Scientist: How can a small protein grip a surface where greasy side chains lie beside charged groups and exposed loop backbone? That is the problem on this putative gamma-glutamylcyclotransferase from Aestuariicella.

The target is: MAMNLFAYGLLQHADVLQQLIGEPLNGEVATLPGYTRRQLLLSGFKPCAMAVPEDGHSLSGVLFRDVSPSALAAMDAFEMLDEQIYRRETVSVSTAAGENVACEVYLQGAALTDDNLGDPWCETSFMEEYYQHYVEVMVPEFLAARQIGRPQE

The starting 69-residue minibinder is: MILEKLKKMKKEEKKRLLKEYIKNKEKAEKALEEAFKKQGVSKEEYDYLYEKYIERYGYYGLKALLDSL

Colleague: It has to cover nonpolar surface without leaving polar groups stripped of water and unpartnered. All structures and binding effects here are computed, not measured.

Scientist: The first trial is p.Tyr21Ser/p.Asn24Tyr. Binder Tyr21, in helix 2, and Asn24, in the following loop, only graze target Ser43. Is affinity expected to increase?

Colleague: No; a decrease is expected. The variant cannot be placed reliably, and such faint contacts don't explain the loss.

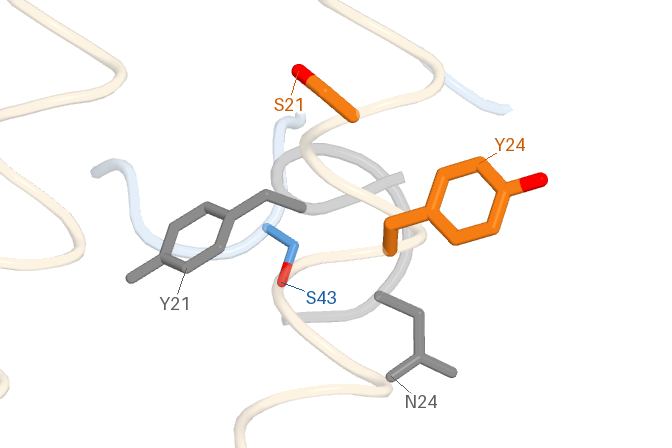
The p.Tyr21Ser/p.Asn24Tyr variant overlaid on the earlier pose near target Ser43, with old side chains gray, new ones orange and target residues blue. In every panel, a dashed line is a polar contact in that particular model; the description keeps to bonds found in a majority of the models.

Scientist: In binder helix 4, Arg56 brushes target Glu141, while Tyr57 lies against target Glu141, Ala144, Ala145 and Ile148. How would you categorise p.Arg56Ala/p.Tyr57Thr?

Colleague: Affinity-reducing, by prediction, with no dependable pose. Threonine probably cannot cover that target helix as a ring does, though either mutation could be responsible.

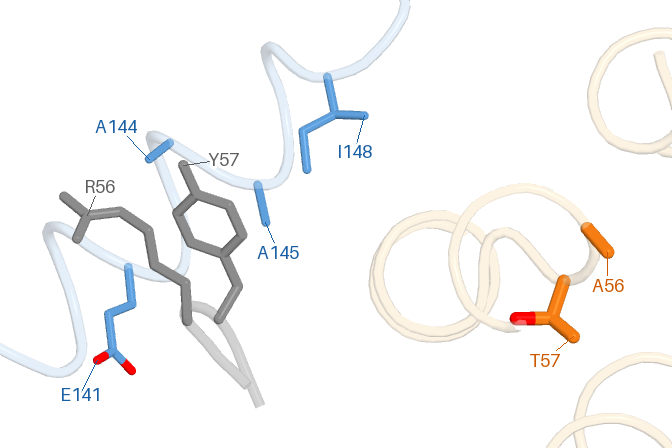
The p.Arg56Ala/p.Tyr57Thr variant on the earlier pose, with target Glu141, Ala144, Ala145 and Ile148.

Scientist: Lys63, in binder helix 5, forms salt bridges with target Asp82 and Glu83. Does p.Lys63Met enhance binding?

Colleague: No, it reduces predicted binding, and the placement is uncertain. Methionine keeps a long chain but lacks the charge this acidic pair probably favors.

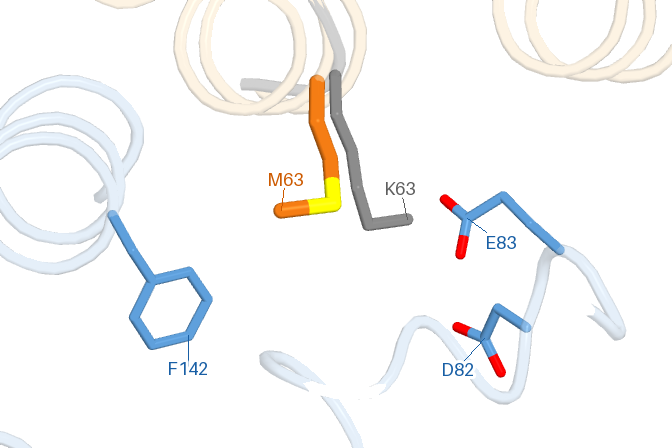
The p.Lys63Met mutation beside target Asp82, Glu83 and Phe142.

Scientist: Lys25, in binder helix 3, hydrogen-bonds through its backbone to target Ser43. Is p.Lys25Ala likely to harm binding?

Colleague: Yes, harm is predicted, and no clear pose emerges. Alanine offers the same backbone groups, so that bond doesn't explain it.

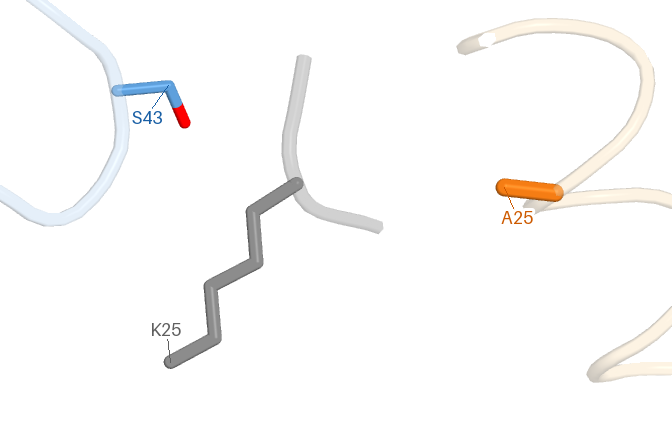
The p.Lys25Ala variant on the earlier pose, near target Ser43.

Scientist: Binder Tyr53, in helix 4, rests on target Ile148, which binder Tyr57 also covers. Is p.Tyr53Asn/p.Tyr57Leu expected to increase affinity?

Colleague: No; a decrease is expected, with the new contacts unresolved. Removing both rings plausibly sacrifices packing, but their shares cannot be separated.

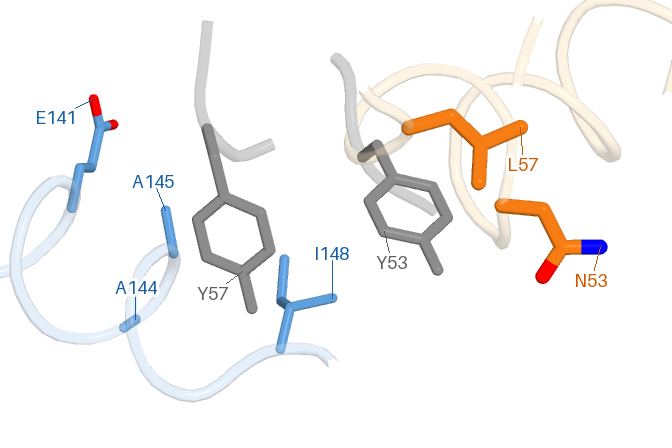
The p.Tyr53Asn/p.Tyr57Leu variant on the earlier pose, with target Glu141, Ala144, Ala145 and Ile148.

Scientist: Categorise p.Asn24His, at the binder loop residue that skims target Ser43.

Colleague: Predicted to be affinity-reducing, without a trustworthy pose. Asparagine may suit the loop's shape better than a ring does, but the contacts offer no explanation.

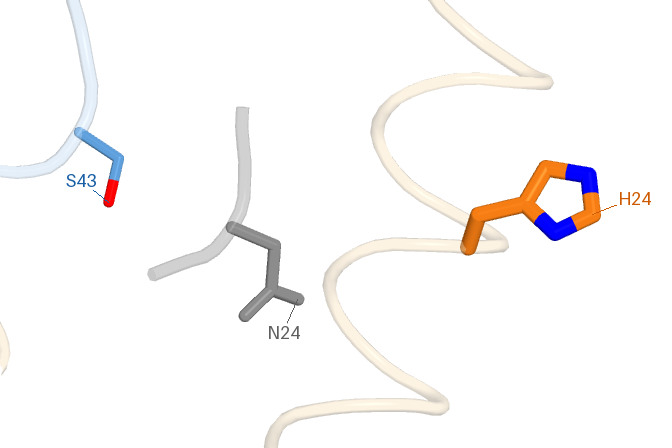
The p.Asn24His variant on the earlier pose, near target Ser43.

Scientist: With p.Tyr53Arg/p.Lys63His, the binder changes both its ring on target Ile148 and its lysine at target Asp82 and Glu83. Is binding enhanced?

Colleague: No, modelled binding falls, and the arrangement is unclear. Histidine is shorter and mostly uncharged, which could weaken the salt bridges; losing the tyrosine may also matter.

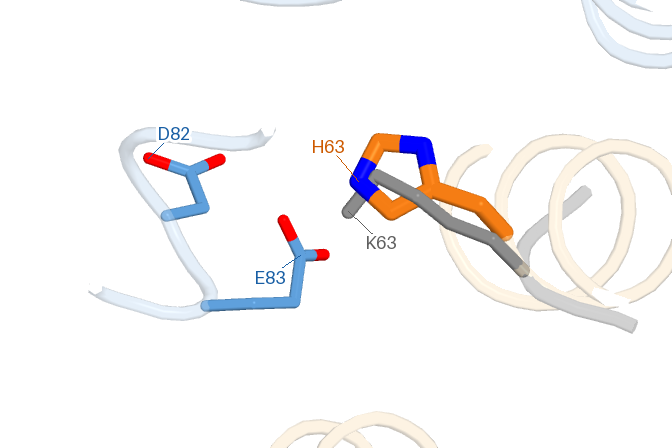
The p.Lys63His mutation beside target Asp82 and Glu83.

Scientist: Is p.Lys63Arg, at those same salt bridges, likely to be harmful?

Colleague: No, it is predicted to be about neutral, so the start remains the best design so far. Keeping the positive charge may be why, although the pose is too uncertain to confirm any bridges.

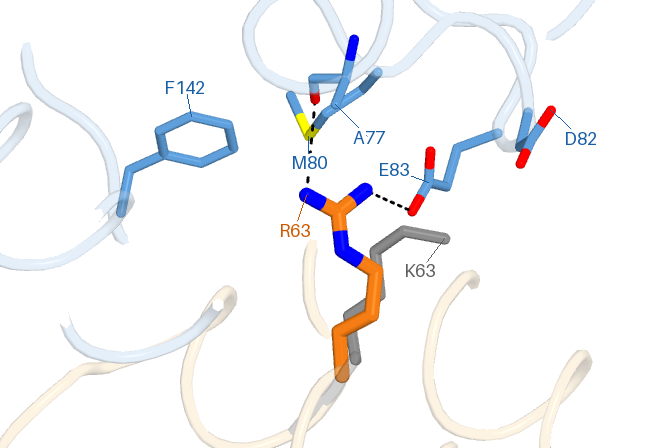
The p.Lys63Arg mutation with target Met80, Asp82, Glu83 and Phe142.

Scientist: Ile22, in binder helix 2, touches target Leu42 and Ile85. Its backbone, like that of binder Lys25, bonds to target Ser43. Should p.Ile22Ala/p.Lys25Leu increase affinity?

Colleague: No; a decrease is expected, with no reliable placement. Alanine probably underfills the hydrophobic patch, but replacing Lys25 alone with alanine is also unfavorable, so either position may contribute.

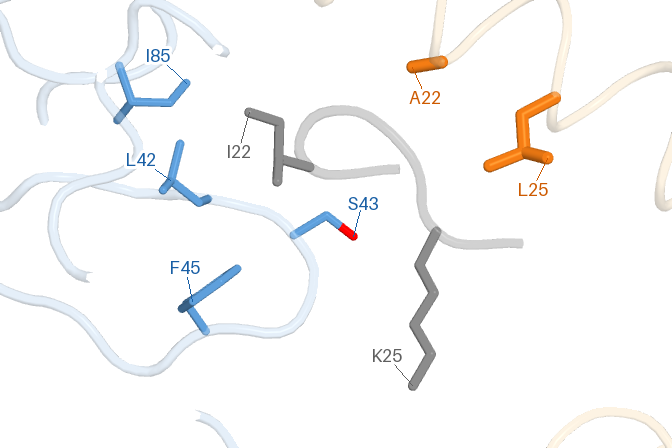
The p.Ile22Ala/p.Lys25Leu variant on the earlier pose, with target Leu42, Ser43, Phe45 and Ile85.

Scientist: Met1, at the binder's amino terminus, makes no lasting target contact. Categorise p.Met1Ser.

Colleague: Strongly affinity-enhancing in the prediction, and it is carried forward. Ser1 has no steady contact either, but target Arg150 gains packing from binder Leu3 and a hydrogen bond from the backbone of binder Ser68. The effect seems indirect, and its mechanism is unclear.

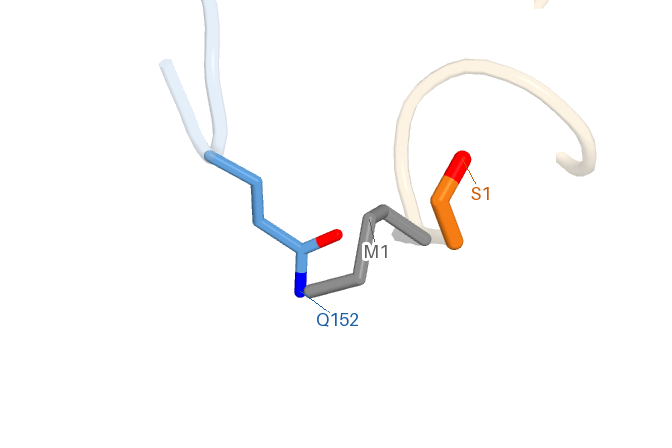
The p.Met1Ser mutation with target Gln152.

Scientist: Binder Ser68, in helix 5, now both bonds to and leans on target Arg150. Does p.Ser68Met enhance binding?

Colleague: No, it greatly reduces predicted binding. Methionine meets target Ile148 instead. Binder Leu3 loses target Arg150, binder Leu49 loses target Pro151, and binder Tyr53 loses its hydrogen bond to the backbone of target Gly149. The added bulk probably displaces the target's tail.

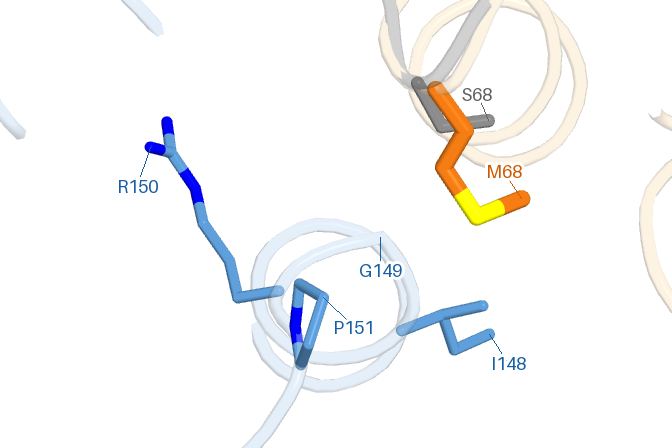
The p.Ser68Met mutation with target Ile148, Gly149, Arg150 and Pro151.

Scientist: Is p.Ile22Leu likely to be harmful, given the isoleucine's contacts with target Leu42, Ser43 and Ile85?

Colleague: No, a benefit is predicted, and this becomes the best design so far. Leucine keeps those contacts and also reaches target Phe45 and Met80. It is the same size, but branching farther from the backbone apparently fits this patch better.

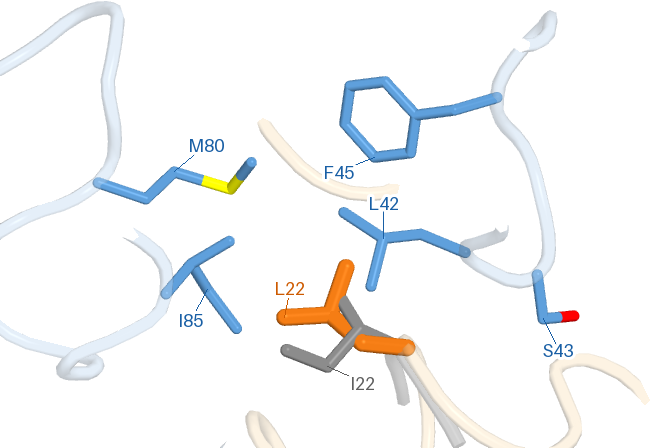
The p.Ile22Leu mutation among target Leu42, Ser43, Phe45, Met80 and Ile85.

Scientist: The pair p.Leu22His/p.Gly61Met changes that leucine and a glycine in binder helix 5 that scarcely meets target Ala145. Is higher affinity expected?

Colleague: No; a large decrease is expected, with no convincing pose. Histidine may be too polar for the patch, methionine may crowd the space by the glycine, or both.

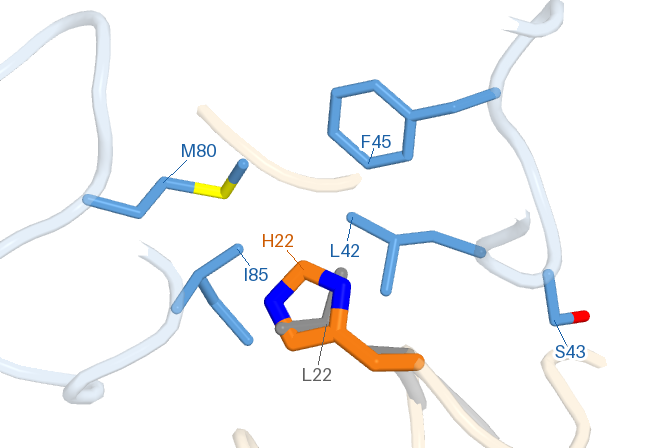
The p.Leu22His mutation among target Leu42, Ser43, Phe45, Met80 and Ile85.

Scientist: Binder Tyr53 now lies against target Ile148 and Pro151 and hydrogen-bonds to the backbone of target Gly149. Categorise p.Tyr53Leu.

Colleague: Affinity-reducing, as modelled. Leucine retains only Ile148, while binder Ser1, Leu49 and Ser68 lose packing against target Glu153, Pro151 and Arg150, respectively. Tyrosine's reach and hydroxyl probably help hold the tail in place.

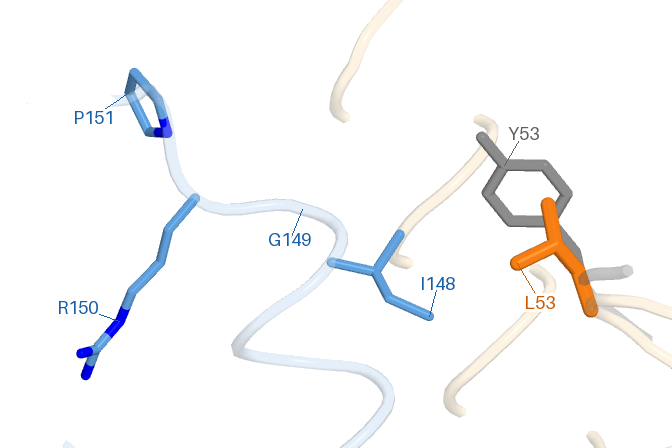
The p.Tyr53Leu mutation with target Ile148, Gly149, Arg150 and Pro151.

Scientist: Does p.Tyr53Glu, replacing the same ring and hydrogen bond, enhance binding?

Colleague: No, computed binding drops sharply. Glutamate hardly reaches target Ile148, and binder Ser1, Leu22 and Leu49 lose target Glu153, Met80 and Pro151, respectively. A carboxylate neither covers nonpolar surface well nor donates a hydrogen bond, which may be why it fares worse than leucine.

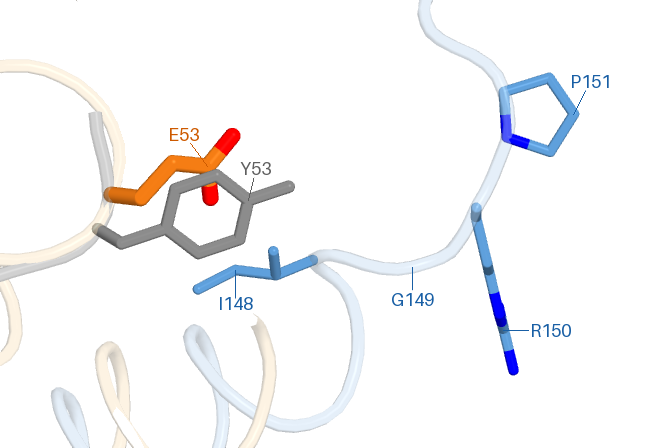
The p.Tyr53Glu mutation with target Ile148, Gly149, Arg150 and Pro151.

Scientist: Binder Leu22 sits among target Leu42, Phe45, Met80 and Ile85. Is p.Leu22Glu likely to be harmful?

Colleague: Yes, it is predicted to be very harmful, and the pose is unresolved. Burying a charge there is probably costly, especially near target Glu83.

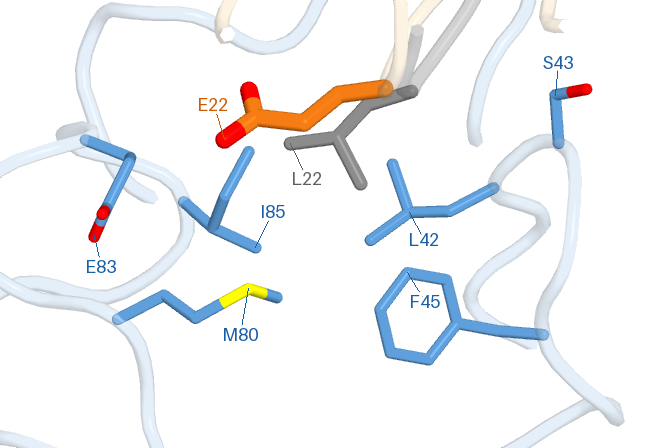
The p.Leu22Glu mutation with target Leu42, Phe45, Met80, Glu83 and Ile85.

Scientist: Lys19, in binder helix 2, just grazes target Gln84, and Val41, in a binder loop, has no stable target contact. Is p.Lys19Ile/p.Val41Ile expected to increase affinity?

Colleague: Yes, a large increase is expected, and both mutations are kept. Ile19 settles against target Glu83 and Ala111, while Ile41 still makes no steady contact. Binder Lys15 gains packing and a hydrogen bond with target Gln84, and binder Ile2 meets target Pro151. A compact nonpolar side chain may seat helix 2 more closely, but neither mutation appears alone, so the credit stays with the pair.

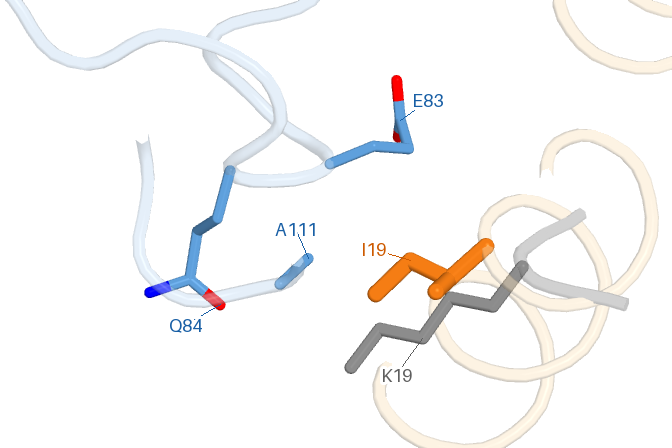
The p.Lys19Ile mutation with target Glu83, Gln84 and Ala111.

Scientist: Leu3, in binder helix 1, contacts target Arg150 and Pro151. Categorise p.Leu3Tyr.

Colleague: Roughly affinity-neutral by prediction, so leucine stays. Tyrosine keeps Arg150 but loses Pro151, while binder Lys7 no longer sits near the like-charged Arg150. Less repulsion may offset less packing.

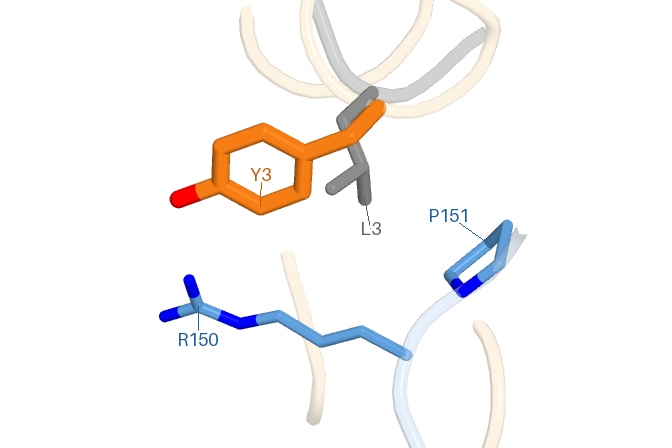
The p.Leu3Tyr mutation beside target Arg150 and Pro151.

Scientist: Which design is best overall?

Colleague: The one carrying p.Met1Ser/p.Lys19Ile/p.Ile22Leu/p.Val41Ile. Its predicted binding is far better than the start's, and its interface is modelled with confidence.

Its sequence is: SILEKLKKMKKEEKKRLLIEYLKNKEKAEKALEEAFKKQGISKEEYDYLYEKYIERYGYYGLKALLDSL

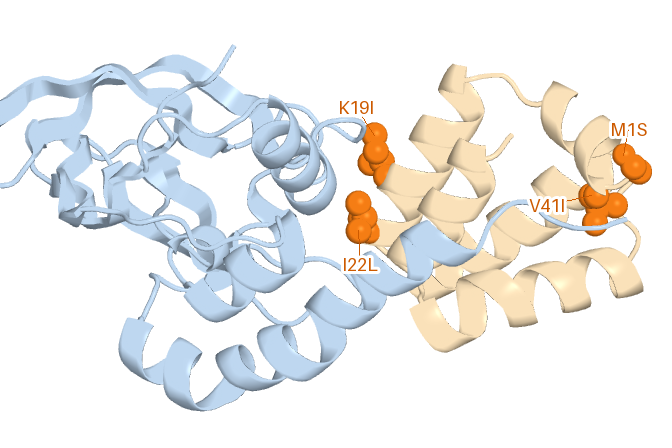
The whole final complex, with the target pale blue, the binder pale orange and side chains that differ from the start as orange spheres.

Scientist: So what does this target want from a binder?

Colleague: The predictions favor leucine at binder position 22, filling the patch of target Leu42, Phe45, Met80 and Ile85 while its backbone bonds to target Ser43. They favor tyrosine at 53, whose ring covers target Ile148 and Pro151 and whose hydroxyl bonds to the tail's backbone, together with a small serine at 68 beside target Arg150. Position 63 appears to need a positive charge facing target Asp82 and Glu83.

Binder Tyr57 covers the target helix around Ala145, though it is only ever replaced alongside another residue. Binder Tyr59 and Tyr60 both meet target Phe45 but are never varied. The predictions also favor Ser1, the Ile19 and Ile41 pair, and keeping Asn24 and Lys25 in the binder, for less certain reasons.

They argue against polar or charged side chains at 22, leucine or especially glutamate at 53, an uncharged residue at 63, and methionine's bulk at 68.